# Changes to a minibinder against an Alphaproteobacteria nuclease

The target is a nuclease from Alphaproteobacteria.

Target sequence: MIPLLLLASVVAPGTTFTCTPVAVWDGDGPIWCAEGPRIRLEGIAAREMDETCRPGHPCPRASGRAARDHLVALLGGARGTLRTGHIVVRGSPLTCVSNGSAKGDRTGALCRSQQVGDLSCAMVRDGYALAWARYGGNRLCRSARTSSNRR

Starting binder sequence: QKIVDYEEWLKKLTKEEQEAIEYLRKKLAEQHGEKAAEGFMAFLEGMTENGADMFLDLLKAYIAGNLSEEDMIQYILTLIAALAMQQYLKKLAQ

Predicted starting complex, target first:
């Protein structure tokens, strides 16, 4: 019998992989993938779900809940809520490129949807997250101006 | 990650959770055919720890009324399809 479930905790850096979104925690993730990975959107920072900003981190004006709701909308809208508080989505598959581990069992990745394009760029462009230059945020939205966070 | 022993995992679930799995298997067979129900059983028998935790969280949301039956069925179909696609893509990348 061939195992039908392939789950990777963290996808190796440089690997392109598919993420079919199932659940979202906050505006920069994690996004839970049906395939197993839990994605932290690379290059951005959204306000935390407790509505705080950590010292030294980009601190967007958009609330953490608003940022989460926007990411949920980009992924096709809310379908329910897990007991943990994650918002369940039924999103189209994303194409992601891993940048490796992002604290815990999460993969830092840039992910694109056919409908939206790069999700990190969309979150910044739509005003729900700030680009984080130390993590490559200054290279988001190559054809659009992303607010530069001076480092 | 290692594959979870499905029979041991199932025994740790509540009776309500076990009954919900069987109910959903039957609904899949009714709505999407026996091959979908077979795919669901194959998924359950092939879960890693992370996959089992994710499925259990979805199942609990369904039981609590925080996820509709229609959406739960669609997630099961998505899980089946995603695993088949992942396995296929892994073979191509070799």
């Amino acid at each position: 019998m061939i195992p039908l479930l392939l789950l990777a905790s963290v996808v190796a850096p440089g690997t392109t992989f598919t993420c079919t979104p199932v659940a979202v925690w906050d505006g920069d993730g994690p996004i839970w993938c049906a395939e197993g990975p839990r994605i932290r959107l690379e290059g951005i920072a959204a306000r935390e779900m407790d509505e705080t900003c950590r010292p030294g981190h980009p601190c967007p004006r958009a609330s953490g809940r608003a940022a989460r709701d926007h990411l949920v909308a980009l992924l096709g809208g809310a379908r329910g809520t897990l007991r943990t508080g994650h918002i369940v989505v039924r999103g189209s598959p994303l194409t992601c490129v891993s940048n490796g581990s992002a604290k815990g069992d999460r993969t830092g990745a840039l992910c694109r949807s056919q409908q939206v394009g790069d999700l990190s760029c969309a979150m910044v462009r739509d005003g729900y997250a700030l680009a984080w230059a130390r993590y490559g945020g200054n290279r988001l939205c190559r054809s659009a101006r992303t607010s530069s966070n001076r480092r | 990650q290692k594959i979870v022993d499905y029979e041991e995992w199932l025994k740790k679930l509540t009776k309500e959770e076990q009954e919900a799995i069987e109910y959903l298997r039957k609904k899949l067979a009714e709505q999407h055919g026996e091959k979908a129900a077979e795919g669901f059983m194959a998924f359950l028998e092939g879960m890693t720890e992370n996959g089992a935790d994710m499925f259990l969280d979805l199942l609990k949301a369904y039981i609590a009324g925080n996820l509709s039956e229609e959406d739960m069925i669609q997630y099961i179909l998505t899980l089946i399809a995603a695993l088949a696609m992942q396995q296929y893509l892994k073979k191509l990348a070799q």

All structures and binding outcomes described here are computed predictions, not measurements.

1. The first change is Gly51→Gln, in the binder's fourth helix, where the glycine has no lasting contact with the target. Predicted binding is improved, and this variant becomes the parent sequence, the one that new changes are made in and compared with. Gln51 hydrogen bonds to the backbone of target Ala34 and rests against Glu35, while binder Asn50 and Met54 pick up target Gly36 and Cys33, respectively. The amide side chain probably helps by reaching exposed loop backbone that glycine cannot.

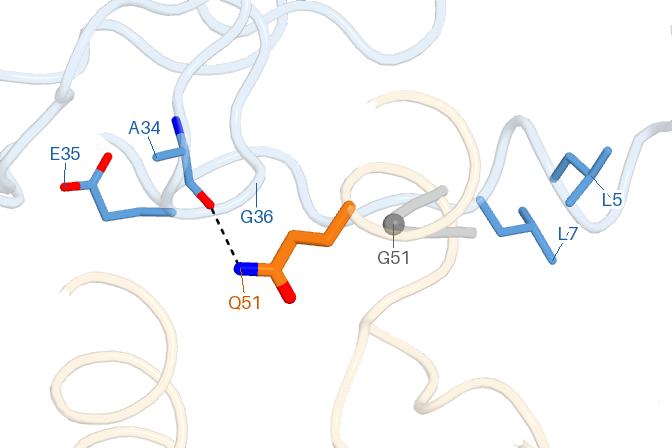
Gly51→Gln, with the old residue in gray, the new one in orange, and target residues including Ala34, Glu35 and Gly36 in blue. These views use one predicted model apiece and draw its polar contacts as dashes; only those that persist from model to model count as bonds in the text.

2. Tyr75→Thr, in the fifth helix, replaces a residue that lies against target Arg79, Val88, Val89 and Arg90 and hydrogen bonds to the backbone of the last two. The result is a large predicted gain, and the change is kept. Thr75 only grazes target Val22, but elsewhere binder Ala61 meets target Leu82, binder Leu67 meets target Val88, and binder Asn66 pairs backbones with target Thr81. Despite its own contacts, the bulky ring may have been holding this neighboring stretch away from the target.

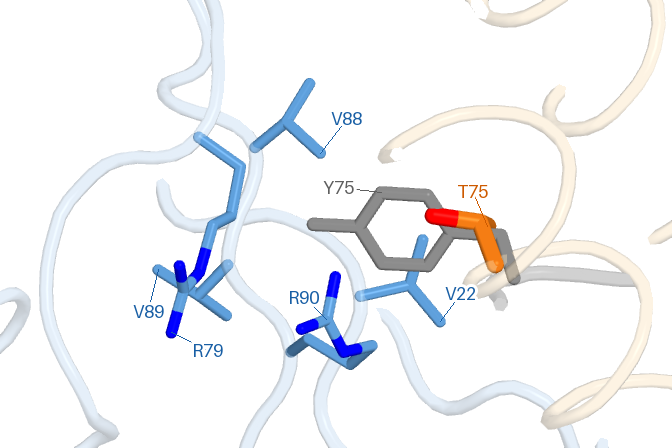
Tyr75→Thr, with target Val22, Arg79, Val88, Val89 and Arg90.

3. Next comes Gln51→Arg + Ala82→Met. Binder Gln51 bonds to the backbone of target Ala34 and touches Glu35 and Gly36, while binder Ala82, in the fifth helix, also touches Glu35. Predicted binding is greatly reduced, so the parent sequence stays. Arg51 keeps the hydrogen bond but loses the packing, Met82 contacts target Ala34 and Glu35, and binder Asn50 and Met54 lose target Arg38 and Cys33, respectively. The longer side chains may crowd this loop, though neither can be blamed alone.

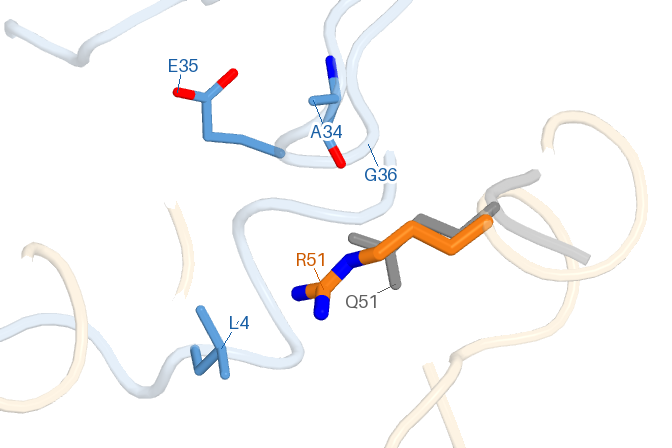
Gln51→Arg beside target Ala34, Glu35 and Gly36.

4. Lys90→Leu replaces a charged residue late in the fifth helix that has no regular partner on the target. Predicted binding is unchanged, and the lysine stays. Leucine finds no partner either, and binder Lys60 loses its contact with target Arg83 at no apparent cost.

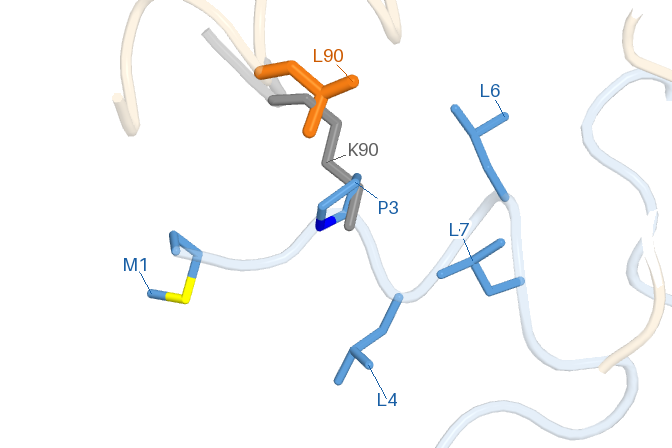
Lys90→Leu, with target Met1, Pro3, Leu4, Leu6 and Leu7.

5. Asn66→Asp + Leu67→Arg alters the loop between the fourth and fifth helices. The asparagine shares a backbone hydrogen bond with target Thr81, and the leucine sits against target Arg79 and Val88. The pair is predicted to impair binding severely and is dropped. The binder can no longer be placed reliably, so its new contacts are unknown. Putting a positive charge beside target Arg79 in place of a hydrophobic contact is a plausible cause, but the aspartate may also contribute.

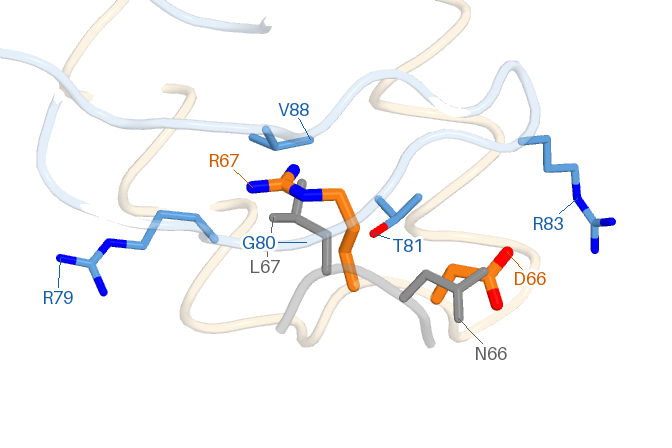
Asn66→Asp + Leu67→Arg, with target Arg79, Gly80, Thr81, Arg83 and Val88.

6. Lys90→Ile puts a β-branched side chain where the lysine makes no lasting target contact. This leaves predicted binding about the same and is not carried forward. Ile90 does reach target Leu6, but that hydrophobic contact seems to add little.

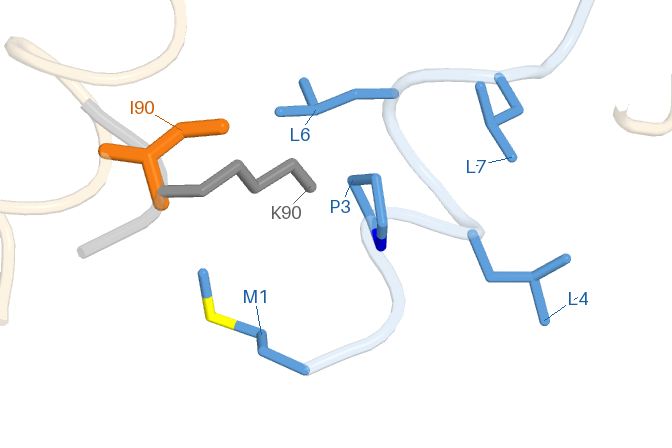
Lys90→Ile, with target Met1, Pro3, Leu4, Leu6 and Leu7.

7. Lys60→Asp reverses the charge of a fourth-helix residue that lies against target Arg83, positive beside positive. Predicted binding is unchanged, and the parent sequence keeps Lys60. The short aspartate hardly reaches the arginine, so any relief from repulsion may be offset by lost packing.

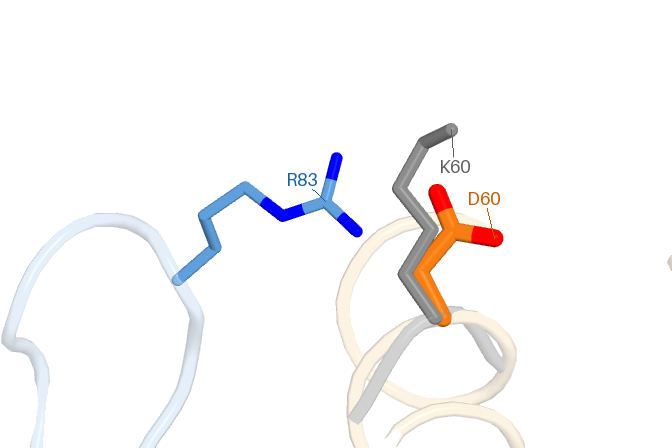
Lys60→Asp beside target Arg83.

8. Ile3→Val trims a residue in the binder's N-terminal loop that has no persistent contact with the target. There is no clear predicted gain or loss, and the change is set aside. Valine likewise stays out of the interface, which probably explains the result.

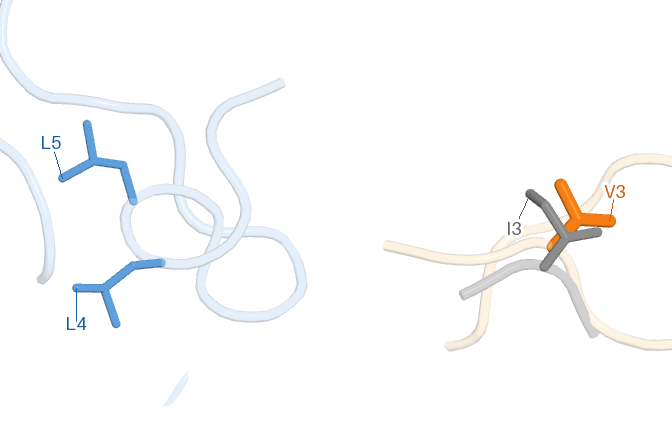
Ile3→Val, with target Leu4 and Leu5.

9. Leu67→Ile + Gln74→Glu changes the loop leucine that touches target Arg79 and Val88, along with a fifth-helix glutamine that touches target Arg90. Predicted binding is reduced, and neither change is kept. Ile67 holds on to Val88 but loses Arg79, and Glu74 lies against Arg90 without forming a salt bridge. Binder Asn50 and Met54 also lose target Arg38 and Cys33, respectively. Leucine's shape may fit better here, although the trial does not separate the two changes.

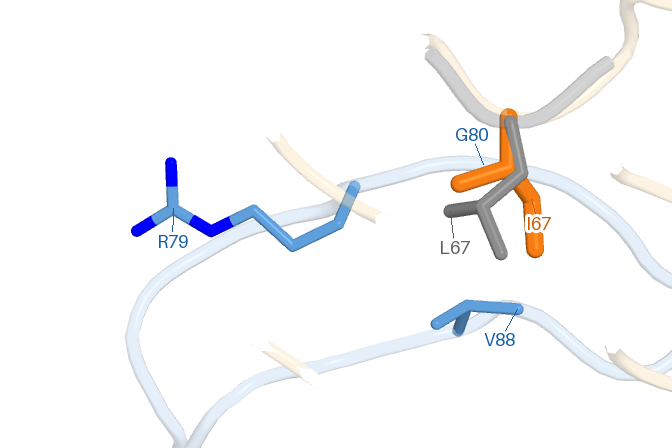
Leu67→Ile, with target Arg79, Gly80 and Val88.

10. Thr75→Glu puts a longer, charged side chain where threonine just brushes target Val22. A large predicted loss follows, and Thr75 stays. No dependable model of the complex emerges to show new contacts. Taken with the tyrosine result, this suggests that the position has little room, and burying a charge near a valine could add to the cost.

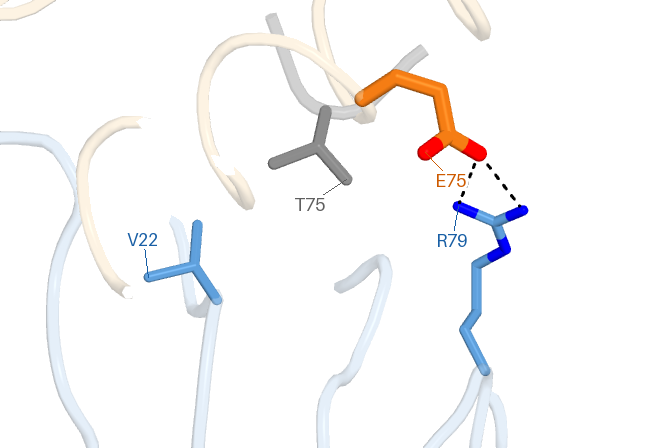
Thr75→Glu, with target Val22 and Arg79.

11. Asp53→Glu + Asp57→Glu lengthens two acidic side chains on the fourth helix. The first aspartate scarcely reaches target Arg38, and the second rests on target Leu82. The pair is predicted to improve binding and enters the parent sequence. Glu53 forms a salt bridge with target Arg38, while Glu57 forms one with target Arg83 and lies along Leu82 to Thr84. Binder Asn50 gains a hydrogen bond from its backbone to Arg38, though binder Met54 loses target Cys33. The extra methylene groups likely bring the charges within reach of the arginines.

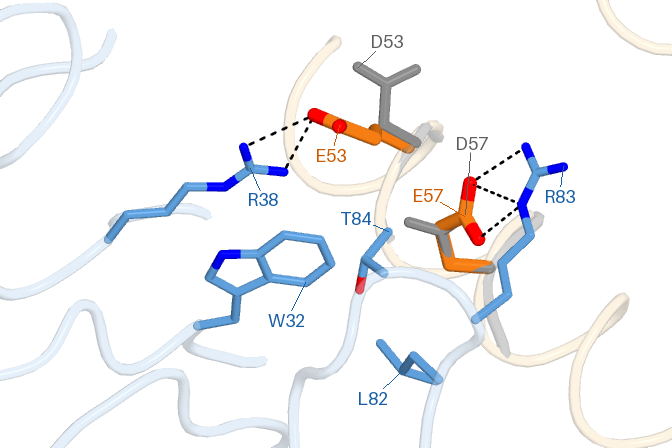
Asp53→Glu + Asp57→Glu, with target Trp32, Arg38, Leu82, Arg83 and Thr84.

12. Glu53→Ile swaps the salt-bridge partner of target Arg38 for a hydrophobic residue. Predicted binding holds steady, and Glu53 remains. Isoleucine only skims target Trp32 and Arg38, and both the salt bridge and binder Asn50's hydrogen bond to that arginine disappear. This hints that Glu57 matters more in the previous trial, although it is not tested alone.

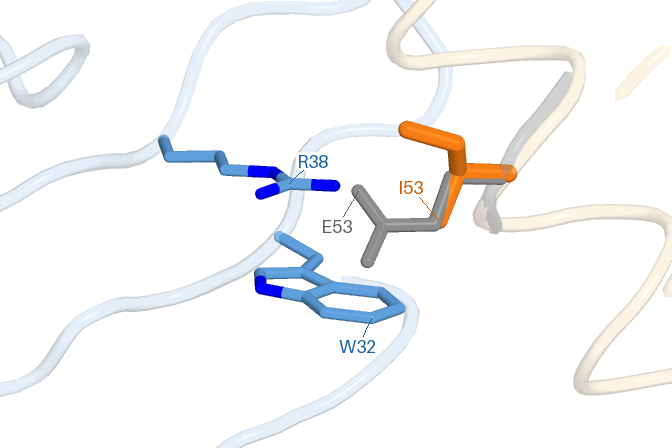
Glu53→Ile beside target Trp32 and Arg38.

13. Gln1→Asn shortens the binder's first residue, which touches target Ala8 and Ser9. Predicted binding is unchanged, as is the parent sequence. Asparagine retains only the Ala8 contact, suggesting that the one with Ser9 counts for little.

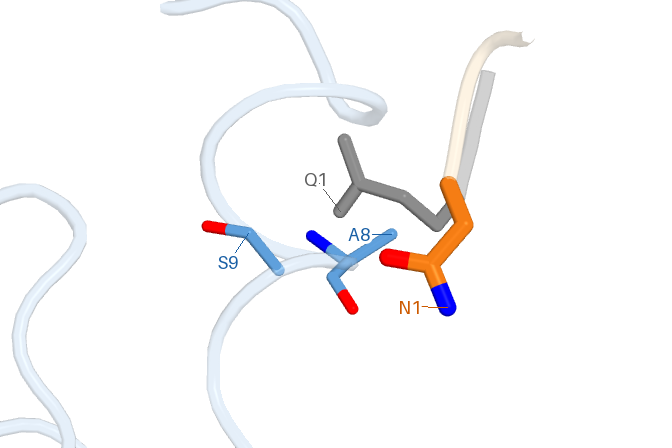
Gln1→Asn beside target Ala8 and Ser9.

14. Gln51→Tyr replaces an amide that now bonds to the backbone of target Ala34 and Glu35 and sits against Glu35 and Gly36. The change is predicted to impair binding and is discarded. Tyr51 bonds to the backbone from Ala34 to Gly36, and binder Ala82 and Gln86 gain contacts with the same loop. However, binder Asn50 loses its hydrogen bond and packing with target Gly36, and binder Met54 loses target Ala34. The ring appears to make its contacts at its neighbors' expense.

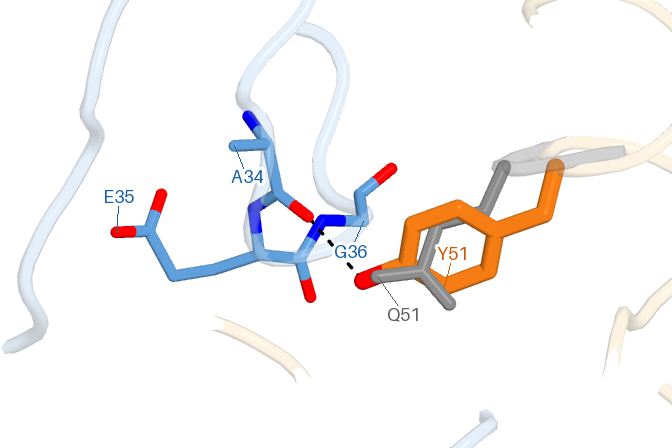
Gln51→Tyr, with target Ala34, Glu35 and Gly36.

15. Met54→Ile + Leu79→Lys involves a fourth-helix methionine that covers target Val22, Trp32 and Ala34, and a fifth-helix leucine that also meets Ala34. Predicted binding is sharply reduced, and both original residues stay. The modelled arrangement is too uncertain to assign contacts. This hydrophobic patch may need methionine's flexible reach, tolerate a charged lysine poorly, or both.

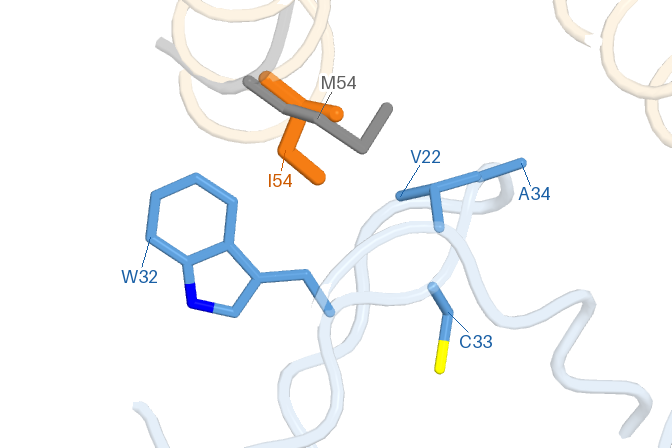
Met54→Ile, with target Val22, Trp32, Cys33 and Ala34.

16. Glu49→Tyr places a ring at the start of the fourth helix, where glutamate has no stable target contact. Predicted binding stays level, and the change is not adopted. Tyrosine also fails to engage the target, and a new contact between binder Lys2 and target Leu5 makes no evident difference.

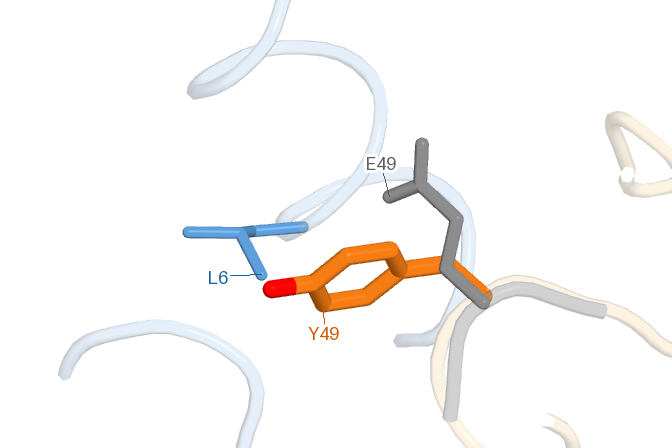
Glu49→Tyr, with target Leu6.

17. Ile3→Glu adds a charge at an N-terminal position with no regular target partner. Predicted binding is unchanged, so Ile3 stays. Glutamate also remains free of the target, and a new backbone hydrogen bond between binder Gln1 and target Ala8 seems to contribute little.

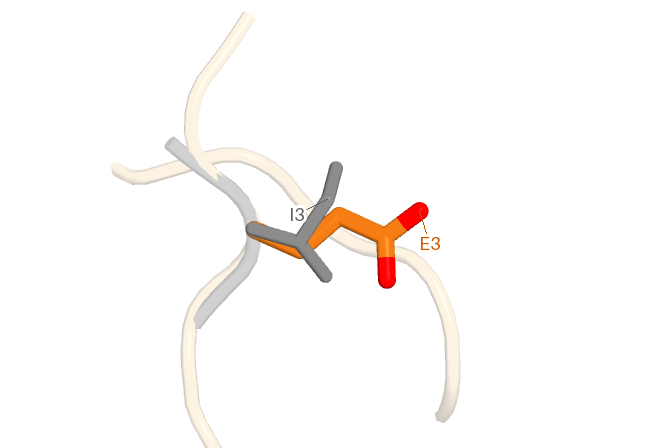
Ile3→Glu, with no target residue near enough to draw.

18. Phe43→Tyr adds a hydroxyl to a third-helix ring that lightly touches target Ala34. It brings neither a clear predicted gain nor a loss, and is left out. Tyr43 does hydrogen bond to the backbone of Ala34, but that may only repay the cost of taking the hydroxyl out of water.

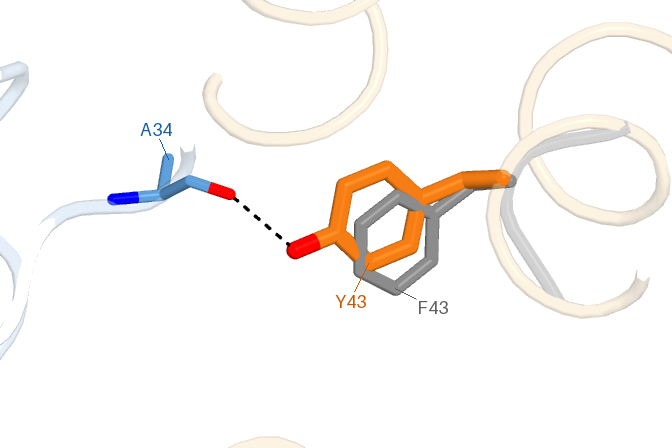
Phe43→Tyr beside target Ala34.

The best design overall is the parent sequence from trial 11, carrying Gly51→Gln + Asp53→Glu + Asp57→Glu + Tyr75→Thr. Its predicted binding is greatly improved over the start, and its interface is modelled with confidence.

Final binder sequence: QKIVDYEEWLKKLTKEEQEAIEYLRKKLAEQHGEKAAEGFMAFLEGMTENQAEMFLELLKAYIAGNLSEEDMIQTILTLIAALAMQQYLKKLAQ

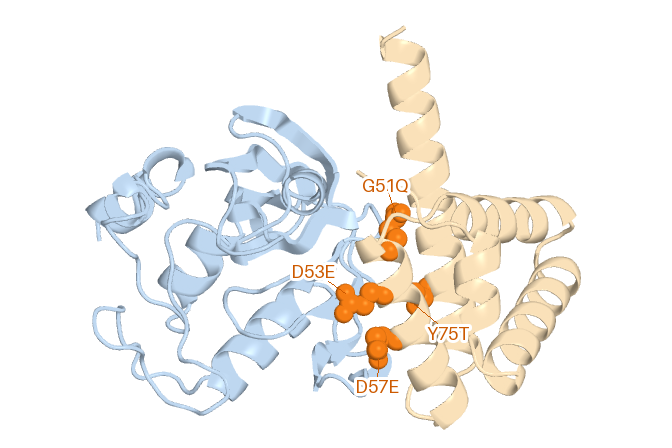
The final complex, with the target in pale blue, the binder in pale orange, and side chains that differ from the start as orange spheres.

Against this target, the predictions favor an interface carried by the binder's fourth and fifth helices and the loop between them. Hydrophobic binder residues Met54, Leu58, Ala61, Leu67 and Leu79 cover target Val22, Trp32, Ala34, Leu82 and Val88. Binder position 75 does best with small, neutral threonine. At position 51 they favor glutamine, which joins binder Asn50 in bonding to the target backbone from Ala34 to Gly36, while binder Asn66 pairs backbones with target Thr81. Acidic residues meet the surrounding arginines: binder Glu57 with target Arg83, Asp71 with Arg90, and the apparently replaceable Glu53 with Arg38.

The predictions disfavor tyrosine or glutamate at binder position 75, and glycine or tyrosine at 51. Paired changes also suggest caution with charges at 67 and 79, isoleucine at 54 and 67, and longer side chains at 51 and 82 together. The changes tried at positions 1, 3, 43, 49, 60 and 90 leave predicted binding about the same, even when they add a contact.